Client: The target is a cupin type-2 domain-containing protein from the Bacteroidota/Chlorobiota group, possibly just one domain of it.

Its sequence is: MKLHFSILSLFLFASCTMSEVETTMTTHDAYSFESGTLMANATADPFGNQLSYPEGNPAVTTGMAVWQPGFETGWHYHPYFGAVYVLKGELTVNYDEGTPLSDDANEKSPTRQETYSSGDAFLATPNTWHYSSNQGDEELIFMISWFGEDGQPVKVDE

The starting design, a 65-residue minibinder, is: MTKDYFLYYNGKQYKATVKESITDIDIIALELFAQIPDVEGIVTVYSEDGKAYEVDAEKAINKLF

The two are predicted to dock like this:
Amino acid sequence: MKLHFSILSLFLFASCTMSEVETTMTTHDAYSFESGTLMANATADPFGNQLSYPEGNPAVTTGMAVWQPGFETGWHYHPYFGAVYVLKGELTVNYDEGTPLSDDANEKSPTRQETYSSGDAFLATPNTWHYSSNQGDEELIFMISWFGEDGQPVKVDE
Amino acid sequence: MTKDYFLYYNGKQYKATVKESITDIDIIALELFAQIPDVEGIVTVYSEDGKAYEVDAEKAINKLF
């Protein structure tokens, strides 16, 4: 009887220590913050549209998105190019390439889907209806710098 | 001409100076929010002439994406 009690105590102690060690891992290893190139000399977006800067008074707006799993935008477009970097998770973008920007009557539907993963950088495609989502099971973090015009919105919603 | 806007958040005052032609309060608020990276919820932005505007920080920030 005394030997049985000693064996049980040893298992319980080992189980507790293993569990605590696993909970001490940090998230900074997921980002790998080292010097490098994300995008260099980019002249076209993934659709092959040539980069252009707006003709008006230039202004840059940069934002960081943090989206939980299942977050979706509505249908929208951007009148400008922007530089995008995905830090964590996956960004899924559904484009409607067929619906005109004049939009009043048309129901949008996806014609092209792109998924961008952690470490990806690209030029955001202008003047194209789309919605973006986190279809993964982890937090999505990405940033965009819009090459816009002073005092003009960077997003036009449906 | 320019116009000043103010936000008081967590005991601090923040200021943005914008061209008077810029009137979209969500765009103006984003200049303030760039100084407050963890801003959230509904905040009140004041113009220099004392007018108050309620801004939903998440809604305004989501205008970037």
């Amino acid at each position: 009887m005394k030997l049985h009690f000693s064996i049980l105590s040893l298992f319980l102690f080992a189980s507790c220590t293993m569990s605590e060690v696993e909970t001490t891992m940090t998230t900074h290893d997921a980002y790998s913050f080292e010097s490098g190139t994300l995008m260099a000399n980019a002249t076209a977006d993934p659709f092959g549209n040539q980069l252009s800067y707006p003709e008006g008074n230039p202004a840059v707006t940069t934002g960081m998105a943090v989206w939980q799993p299942g977050f979706e935008t509505g249908w929208h477009y951007h009148p400008y190019f922007g530089a995008v970097y995905v830090l964590k998770g996956e960004l899924t973008v559904n484009y409607d390439e067929g619906t005109p920007l004049s939009d009043d009557a048309n129901e949008k539907s996806p014609t092209r889907q792109e998924t961008y993963s952690s470490g990806d950088a690209f030029l955001a495609t202008p003047n194209t209806w789309h919605y973006s989502s986190n279809q993964g099971d982890e937090e999505l973090i990405f940033m965009i710098s819009w090459f816009g015009e002073d005092g003009q919105p960077v997003k036009v919603d449906e | 001409m320019t116009k000043d806007y103010f936000l008081y958040y967590n005991g601090k005052q923040y200021k943005a100076t914008v061209k008077e032609s810029i009137t979209d309060i969500d765009i103006i608020a984003l200049e303030l929010f760039a100084q407050i990276p963890d801003v959230e919820g509904i905040v009140t932005v004041y113009s220099e002439d004392g007018k108050a505007y309620e801004v939903d920080a998440e809604k305004a920030i989501n205008k970037l994406f």

What is the site like?

Consultant: The target's strands contribute T61 through A65, W67, F142, I144 and W146. Its loops add F71, T73, H76, H78, the stretch from D150 to K155, and D157. All the structures and binding effects we discuss are computed predictions, not measurements.

Client: The starting design is the current lead. Binder L64, in helix 2, packs against target T61 and makes a backbone hydrogen bond to W146. How would you describe the impact of L64T on binding?

Consultant: Negligible, by prediction. Threonine keeps the W146 bond but loses T61, while binder K19 and F65 stop packing against target D150 and I144, respectively. A small, branched side chain seems adequate here.

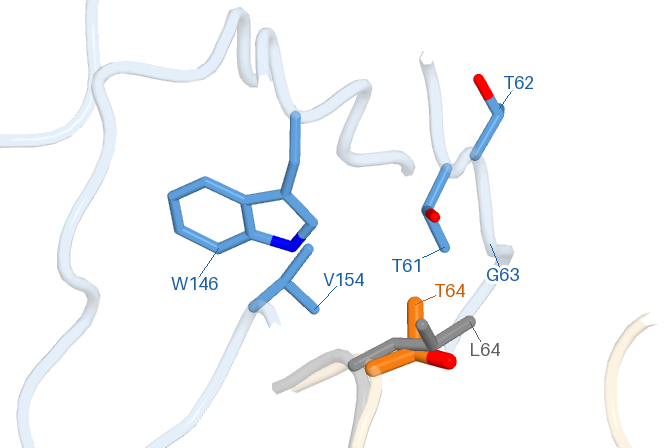
L64T near target T61, G63 and W146, with the old side chain gray, the new one orange and target residues blue. Only one of the repeated predictions is pictured each time, with dashes for its possible hydrogen bonds; the text counts only contacts that most of the models share.

Client: True or false: L64S, replacing that same leucine beside target T61, changes binding very little.

Consultant: False; predicted binding deteriorates, and no reliable pose emerges. Serine lacks threonine's methyl branch, which suggests this position needs some nonpolar bulk.

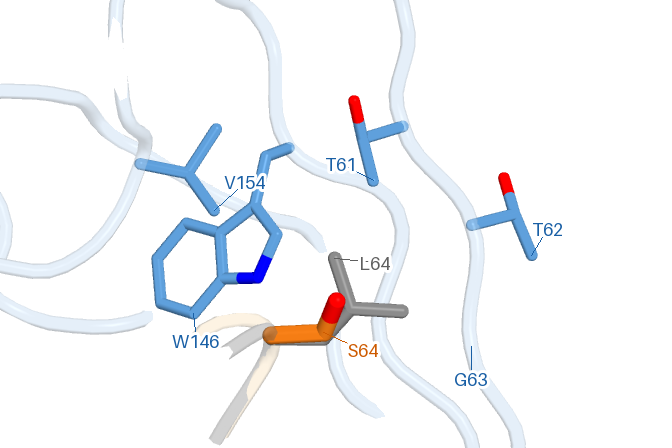
L64S with target T61, G63 and W146.

Client: Binder K19, in strand 2, packs and forms a salt bridge with target D150. The binder's terminal F65 nestles against target G63, M64, A65, W67, F142 and I144, with a backbone hydrogen bond to H76. Is the K19R, F65V variant a stronger binder than the current lead?

Consultant: No, it is predicted to be far weaker, with no dependable placement. Arginine preserves the charge, so I suspect valine is too small for the ring's pocket, though the edits aren't separated.

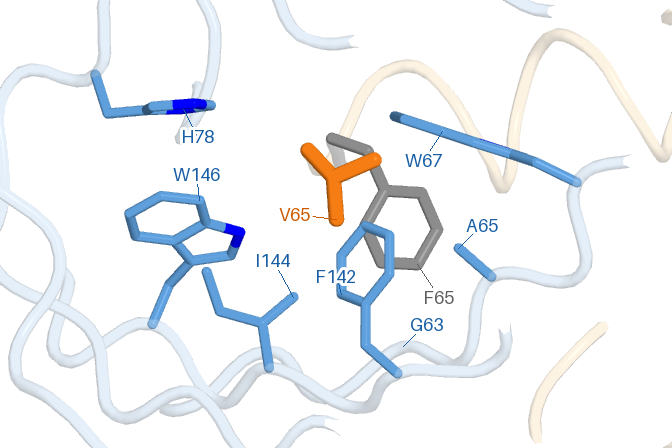
F65V among target W67, F142 and I144.

Client: Binder N62, in helix 2, has a backbone hydrogen bond to target K155. Categorise N62K together with K19Y and F65M, which replace the D150 partner and the pocket ring.

Consultant: Sharply affinity-reducing in the prediction, and the pose is uncertain. Methionine is hydrophobic but lacks a flat face; the lost salt bridge or a new charge near target K155 could also contribute.

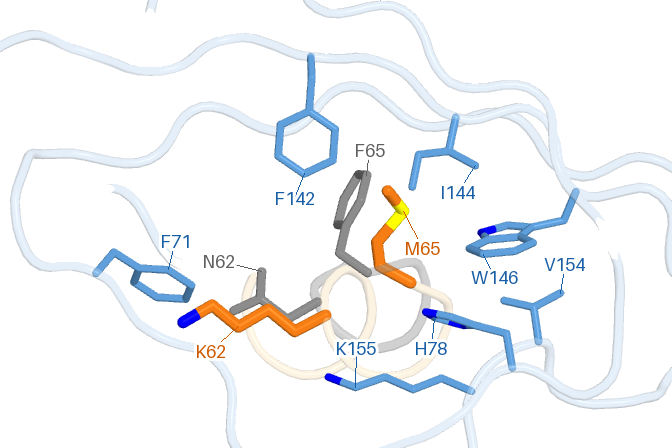
F65M and N62K, overlaid on the earlier pose, near target F71, F142 and K155.

Client: I'm curious whether F65Q alone, replacing the ring beside target W67 and F142, leaves the target bound more firmly.

Consultant: No, much less firmly, as modelled. No convincing complex forms, and here position 65 alone is responsible. A polar amide probably makes a poor substitute for a ring among hydrophobic residues.

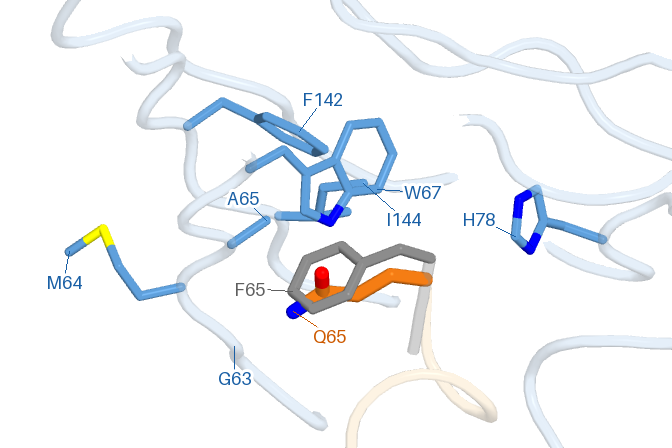
F65Q, overlaid on the earlier pose, with target A65, W67, F142 and I144.

Client: Binder K63, in helix 2, only grazes target V154 and K155. What is the impact of K63R with F65L at the pocket?

Consultant: Strongly negative, most likely; the predicted docking becomes unreliable. K63R is conservative, which hints that even leucine cannot stand in for the ring, without proving it.

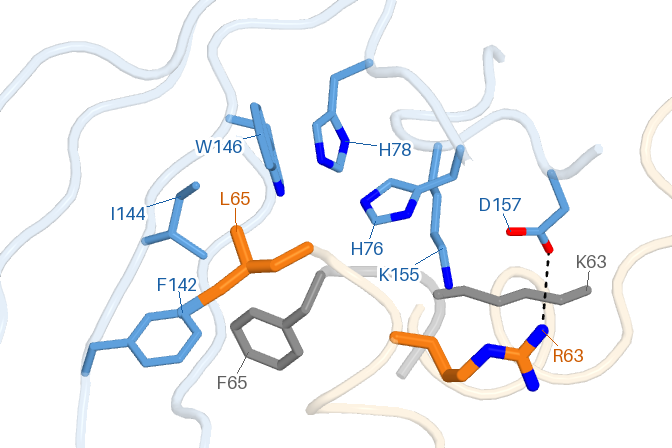
F65L and K63R near target F142, I144, K155 and D157.

Client: Binder I22, in a loop, rests against target G151. True or false: I22N, with K63E at the site's edge and F65A at the pocket, changes binding very little.

Consultant: False; computed binding deteriorates greatly, leaving no trustworthy pose. Alanine would leave the pocket nearly empty, although the other edits may share the blame.

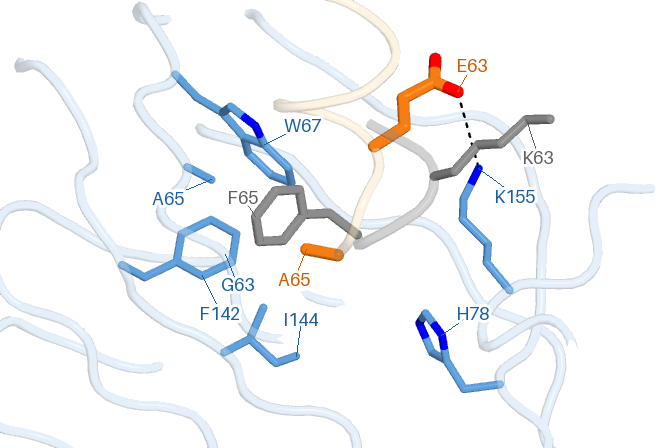
F65A and K63E with target W67, F142, I144 and K155.

Client: Is a variant with K19Y, N62D and F65T, changing the partners of target D150, K155 and the pocket, a stronger binder?

Consultant: No, far weaker by prediction, with no clear binding arrangement. Small, polar threonine looks ill-suited to the pocket, but its effect is mixed with the others.

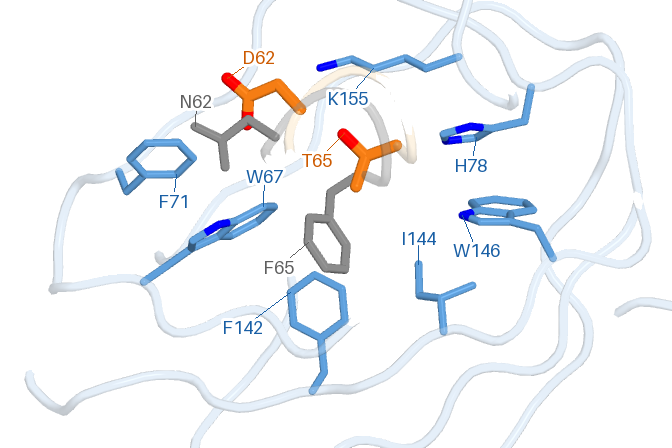
F65T and N62D, overlaid on the earlier pose, near target W67, F142 and K155.

Client: Categorise I22Y, L64H and F65L together, replacing the residues against target G151, T61 and the pocket.

Consultant: Heavily affinity-reducing, as computed, and the binder finds no settled position. The missing phenylalanine is again a suspect, and histidine may fit poorly beside target T61.

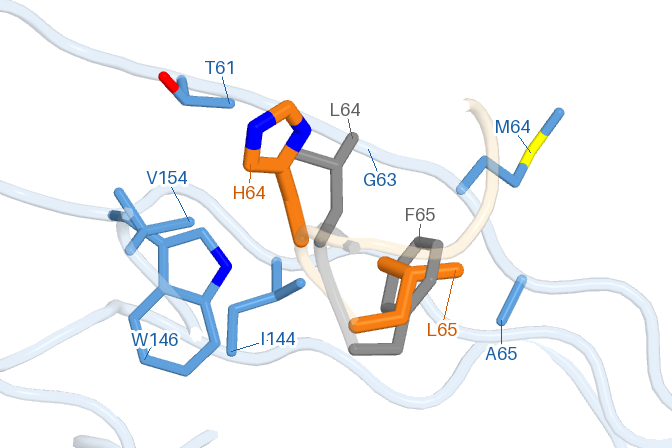
F65L and L64H with target T61, G63, I144 and W146.

Client: Binder I27, in helix 1, lies against target Q152 and P153. Does I27E, with K19N replacing the D150 partner, leave the target bound more firmly?

Consultant: No, about as firmly in the prediction, so the current lead stays. Binder N19 trades D150 for packing against target G151, and E27 retains only P153. Binder S21 gains a hydrogen bond to target G151's backbone, and binder N62 gains one to target W67. These may offset the losses, and the salt bridge appears dispensable.

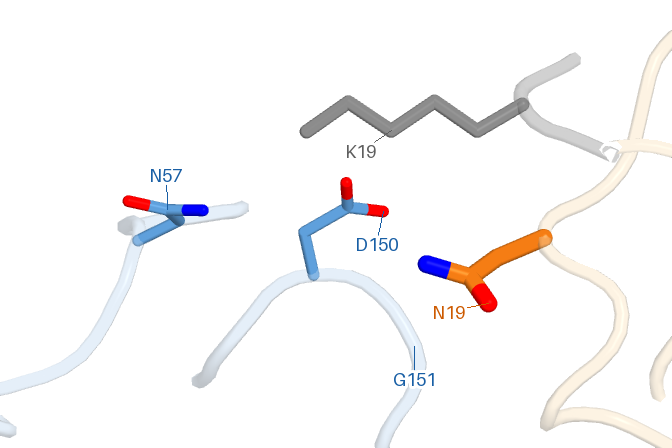
K19N with target N57, D150 and G151.

Client: How would you describe the impact of L64A, at the leucine touching target T61 and W146?

Consultant: Very negative, according to the prediction, with no credible pose. Alanine could still make a backbone bond, so the likely problem is too little side chain to pack.

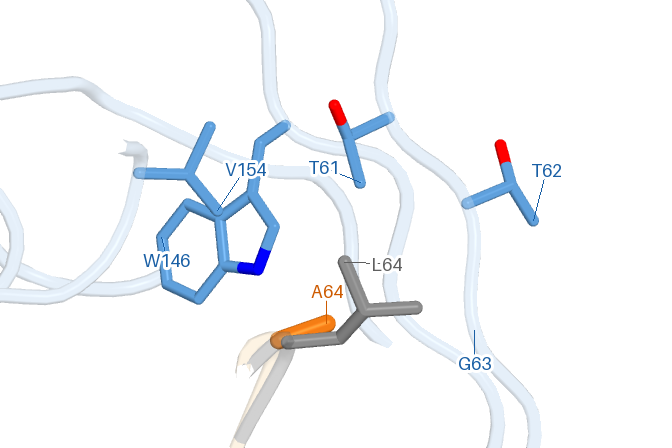
L64A with target T61, G63 and W146.

Client: True or false: K63E and F65T, replacing the lysine skimming target K155 and the pocket ring, change binding very little.

Consultant: False; modelled binding deteriorates severely and the placement is doubtful. That fits the other variants lacking F65, though a negative charge near target D157 might also hurt.

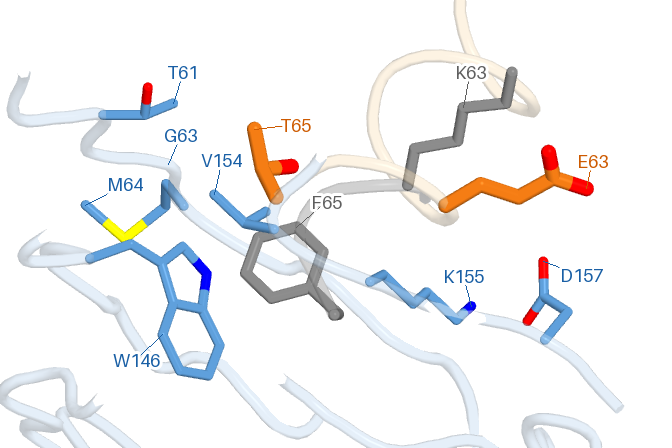
F65T and K63E, overlaid on the earlier pose, near target G63, K155 and D157.

Client: Is the I27M, K63P, L64A variant stronger? The old residues meet target Q152 and P153, the fringe at V154 and K155, and T61 and W146, respectively.

Consultant: No, it is expected to be much weaker, without a reliable pose. L64A causes a large loss by itself, and proline may also distort helix 2. We learn little about I27M.

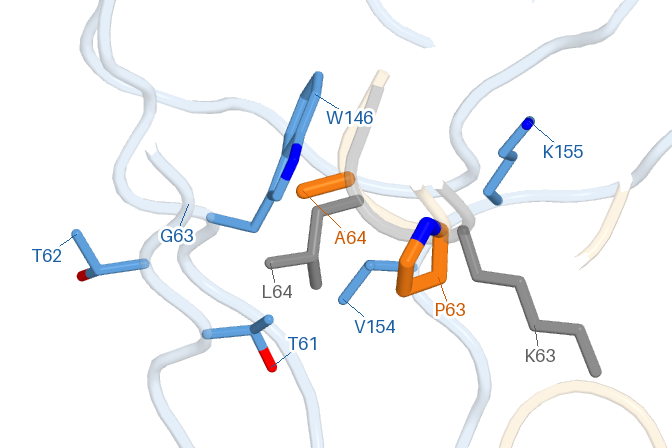
L64A and K63P near target T61, W146, V154 and K155.

Client: Categorise N62M, at the asparagine with the backbone bond to target K155.

Consultant: Affinity-enhancing, by prediction, and it becomes the current lead. Methionine keeps that bond and adds packing against target F71. Its long, flexible, nonpolar side chain probably suits that aromatic surface better than a short amide.

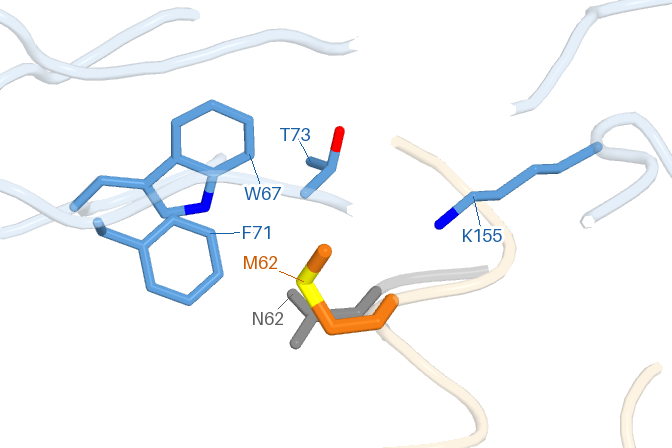
N62M with target W67, F71, T73 and K155.

Client: I'd appreciate your insight on L64V, where leucine still meets target T61 and W146. Is the target bound more firmly?

Consultant: Yes, more firmly in the model, so the current lead now carries M62 and V64. Valine retains leucine's contacts, while binder K19 stops packing against target D150. The contacts don't explain the gain. Perhaps branching close to the backbone fits well, giving threonine's shape without its polar hydroxyl.

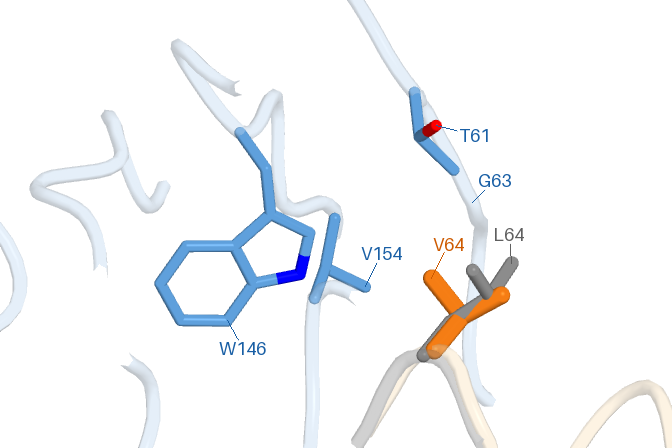
L64V with target T61, G63, W146 and V154.

Client: Binder K19 still has its salt bridge to target D150, while binder A60, in helix 2, makes no lasting target contact. What is the impact of K19N with A60V?

Consultant: Positive, the prediction says, and both join the current lead. Neither N19 nor V60 touches the target consistently, so contacts offer no explanation, and neither edit can take the credit alone.

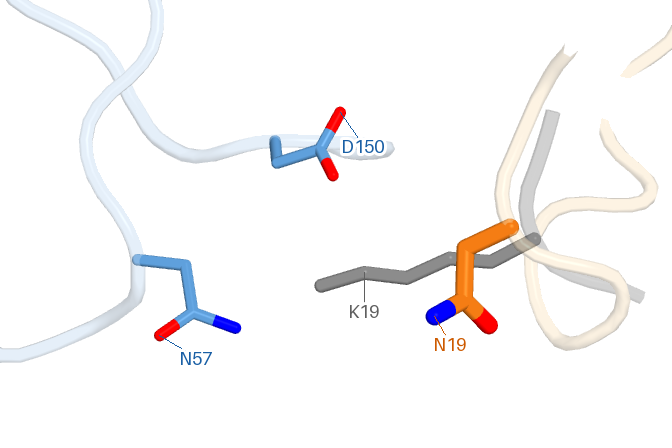
K19N near target N57 and D150.

Client: Binder K51, in strand 4, has no persistent contact with the target. True or false: K51E changes binding very little.

Consultant: True, as computed, and K51 stays. Glutamate makes no steady contact either, although binder F65 loses its packing against target I144. The position is probably too remote for its charge to matter.

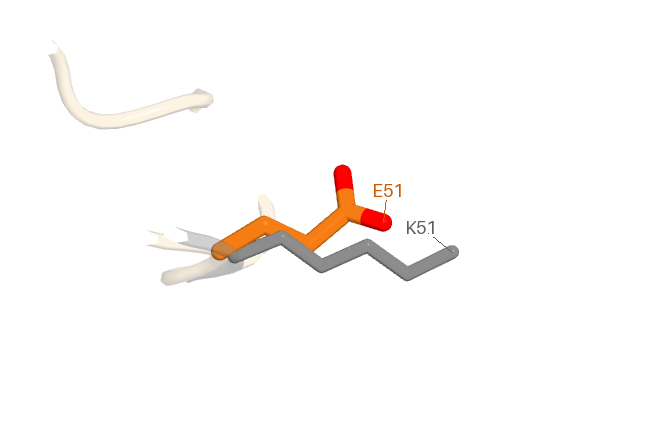
K51E, with no target residue close enough to draw.

Client: In the current lead, binder I22 touches target D150 and G151, I27 covers G151 through P153, and V64 meets T61 and W146. Is the I22T, I27V, V64I variant a stronger binder?

Consultant: Yes, predicted stronger, and it becomes the current lead. Binder T22 keeps only G151, V27 retains the same partners, and I64 adds target G63. Binder N19 gains a hydrogen bond to target D150, and binder K63 a salt bridge to D157. Smaller residues may let the target loop settle closer while isoleucine fills more space, but no edit is isolated.

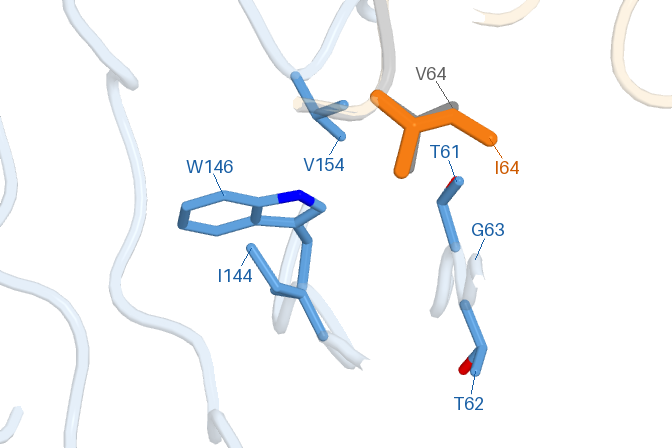
V64I with target T61, G63, I144 and W146.

Client: Categorise N19D, T22I and I64L together. Binder N19 hydrogen-bonds to target D150, T22 touches G151, and I64 packs against T61 and G63 while bonding to W146.

Consultant: Strongly affinity-reducing, by prediction. Binder D19 has no stable contact, I22 touches target D150 and G151, and L64 keeps only the W146 bond. Binder V27 also loses target Q152, and the salt bridge to D157 disappears. Repulsion between binder D19 and target D150, plus looser packing at position 64, could explain it, though their shares are unknown.

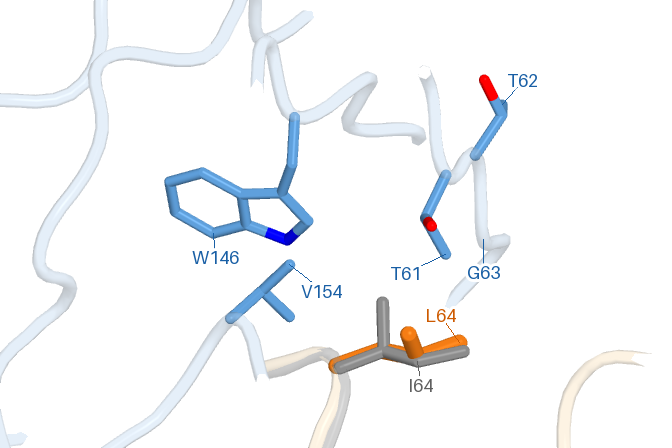
I64L with target T61, G63 and W146.

Client: Which design is best overall?

Consultant: The one carrying K19N, I22T, I27V, A60V, N62M and L64I. It is predicted to bind far better than the start, with a confidently modelled interface.

Its sequence is: MTKDYFLYYNGKQYKATVNESTTDIDVIALELFAQIPDVEGIVTVYSEDGKAYEVDAEKVIMKIF

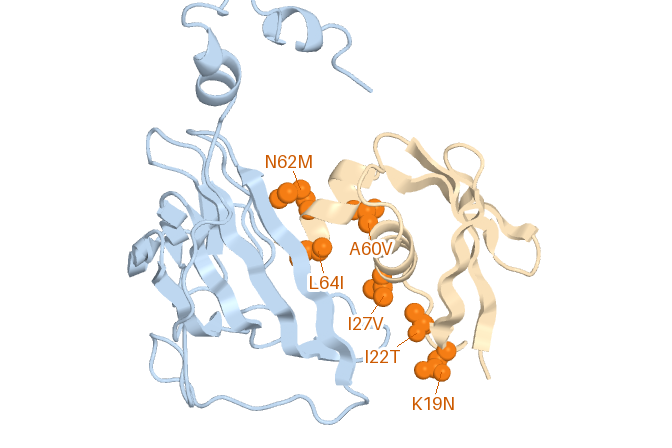
The final complex, with the target pale blue, the binder pale orange and side chains differing from the start as orange spheres.

Client: So what does this target want from a binder?

Consultant: The predictions favor an interface carried by the binder's last few residues. Keep F65 against target G63, M64, A65, W67 and F142. Every variant replacing it fares far worse, although only glutamine is tried alone and no other aromatic is tried.

At binder position 64, they favor a nonpolar side chain branched near the backbone, valine or isoleucine, against target T61. At 62, they favor methionine reaching target F71. Backbone hydrogen bonds from binder 62, 64 and 65 to target K155, W146 and H76 run through this segment, and binder K63 can pair with target D157.

Along the target's D150 to P153 loop, the favored design uses compact, uncharged N19, T22 and V27, though these are supported only in combination. The predictions argue against losing the ring at 65, against alanine or serine at 64 and, more tentatively, against placing a negative charge opposite target D150.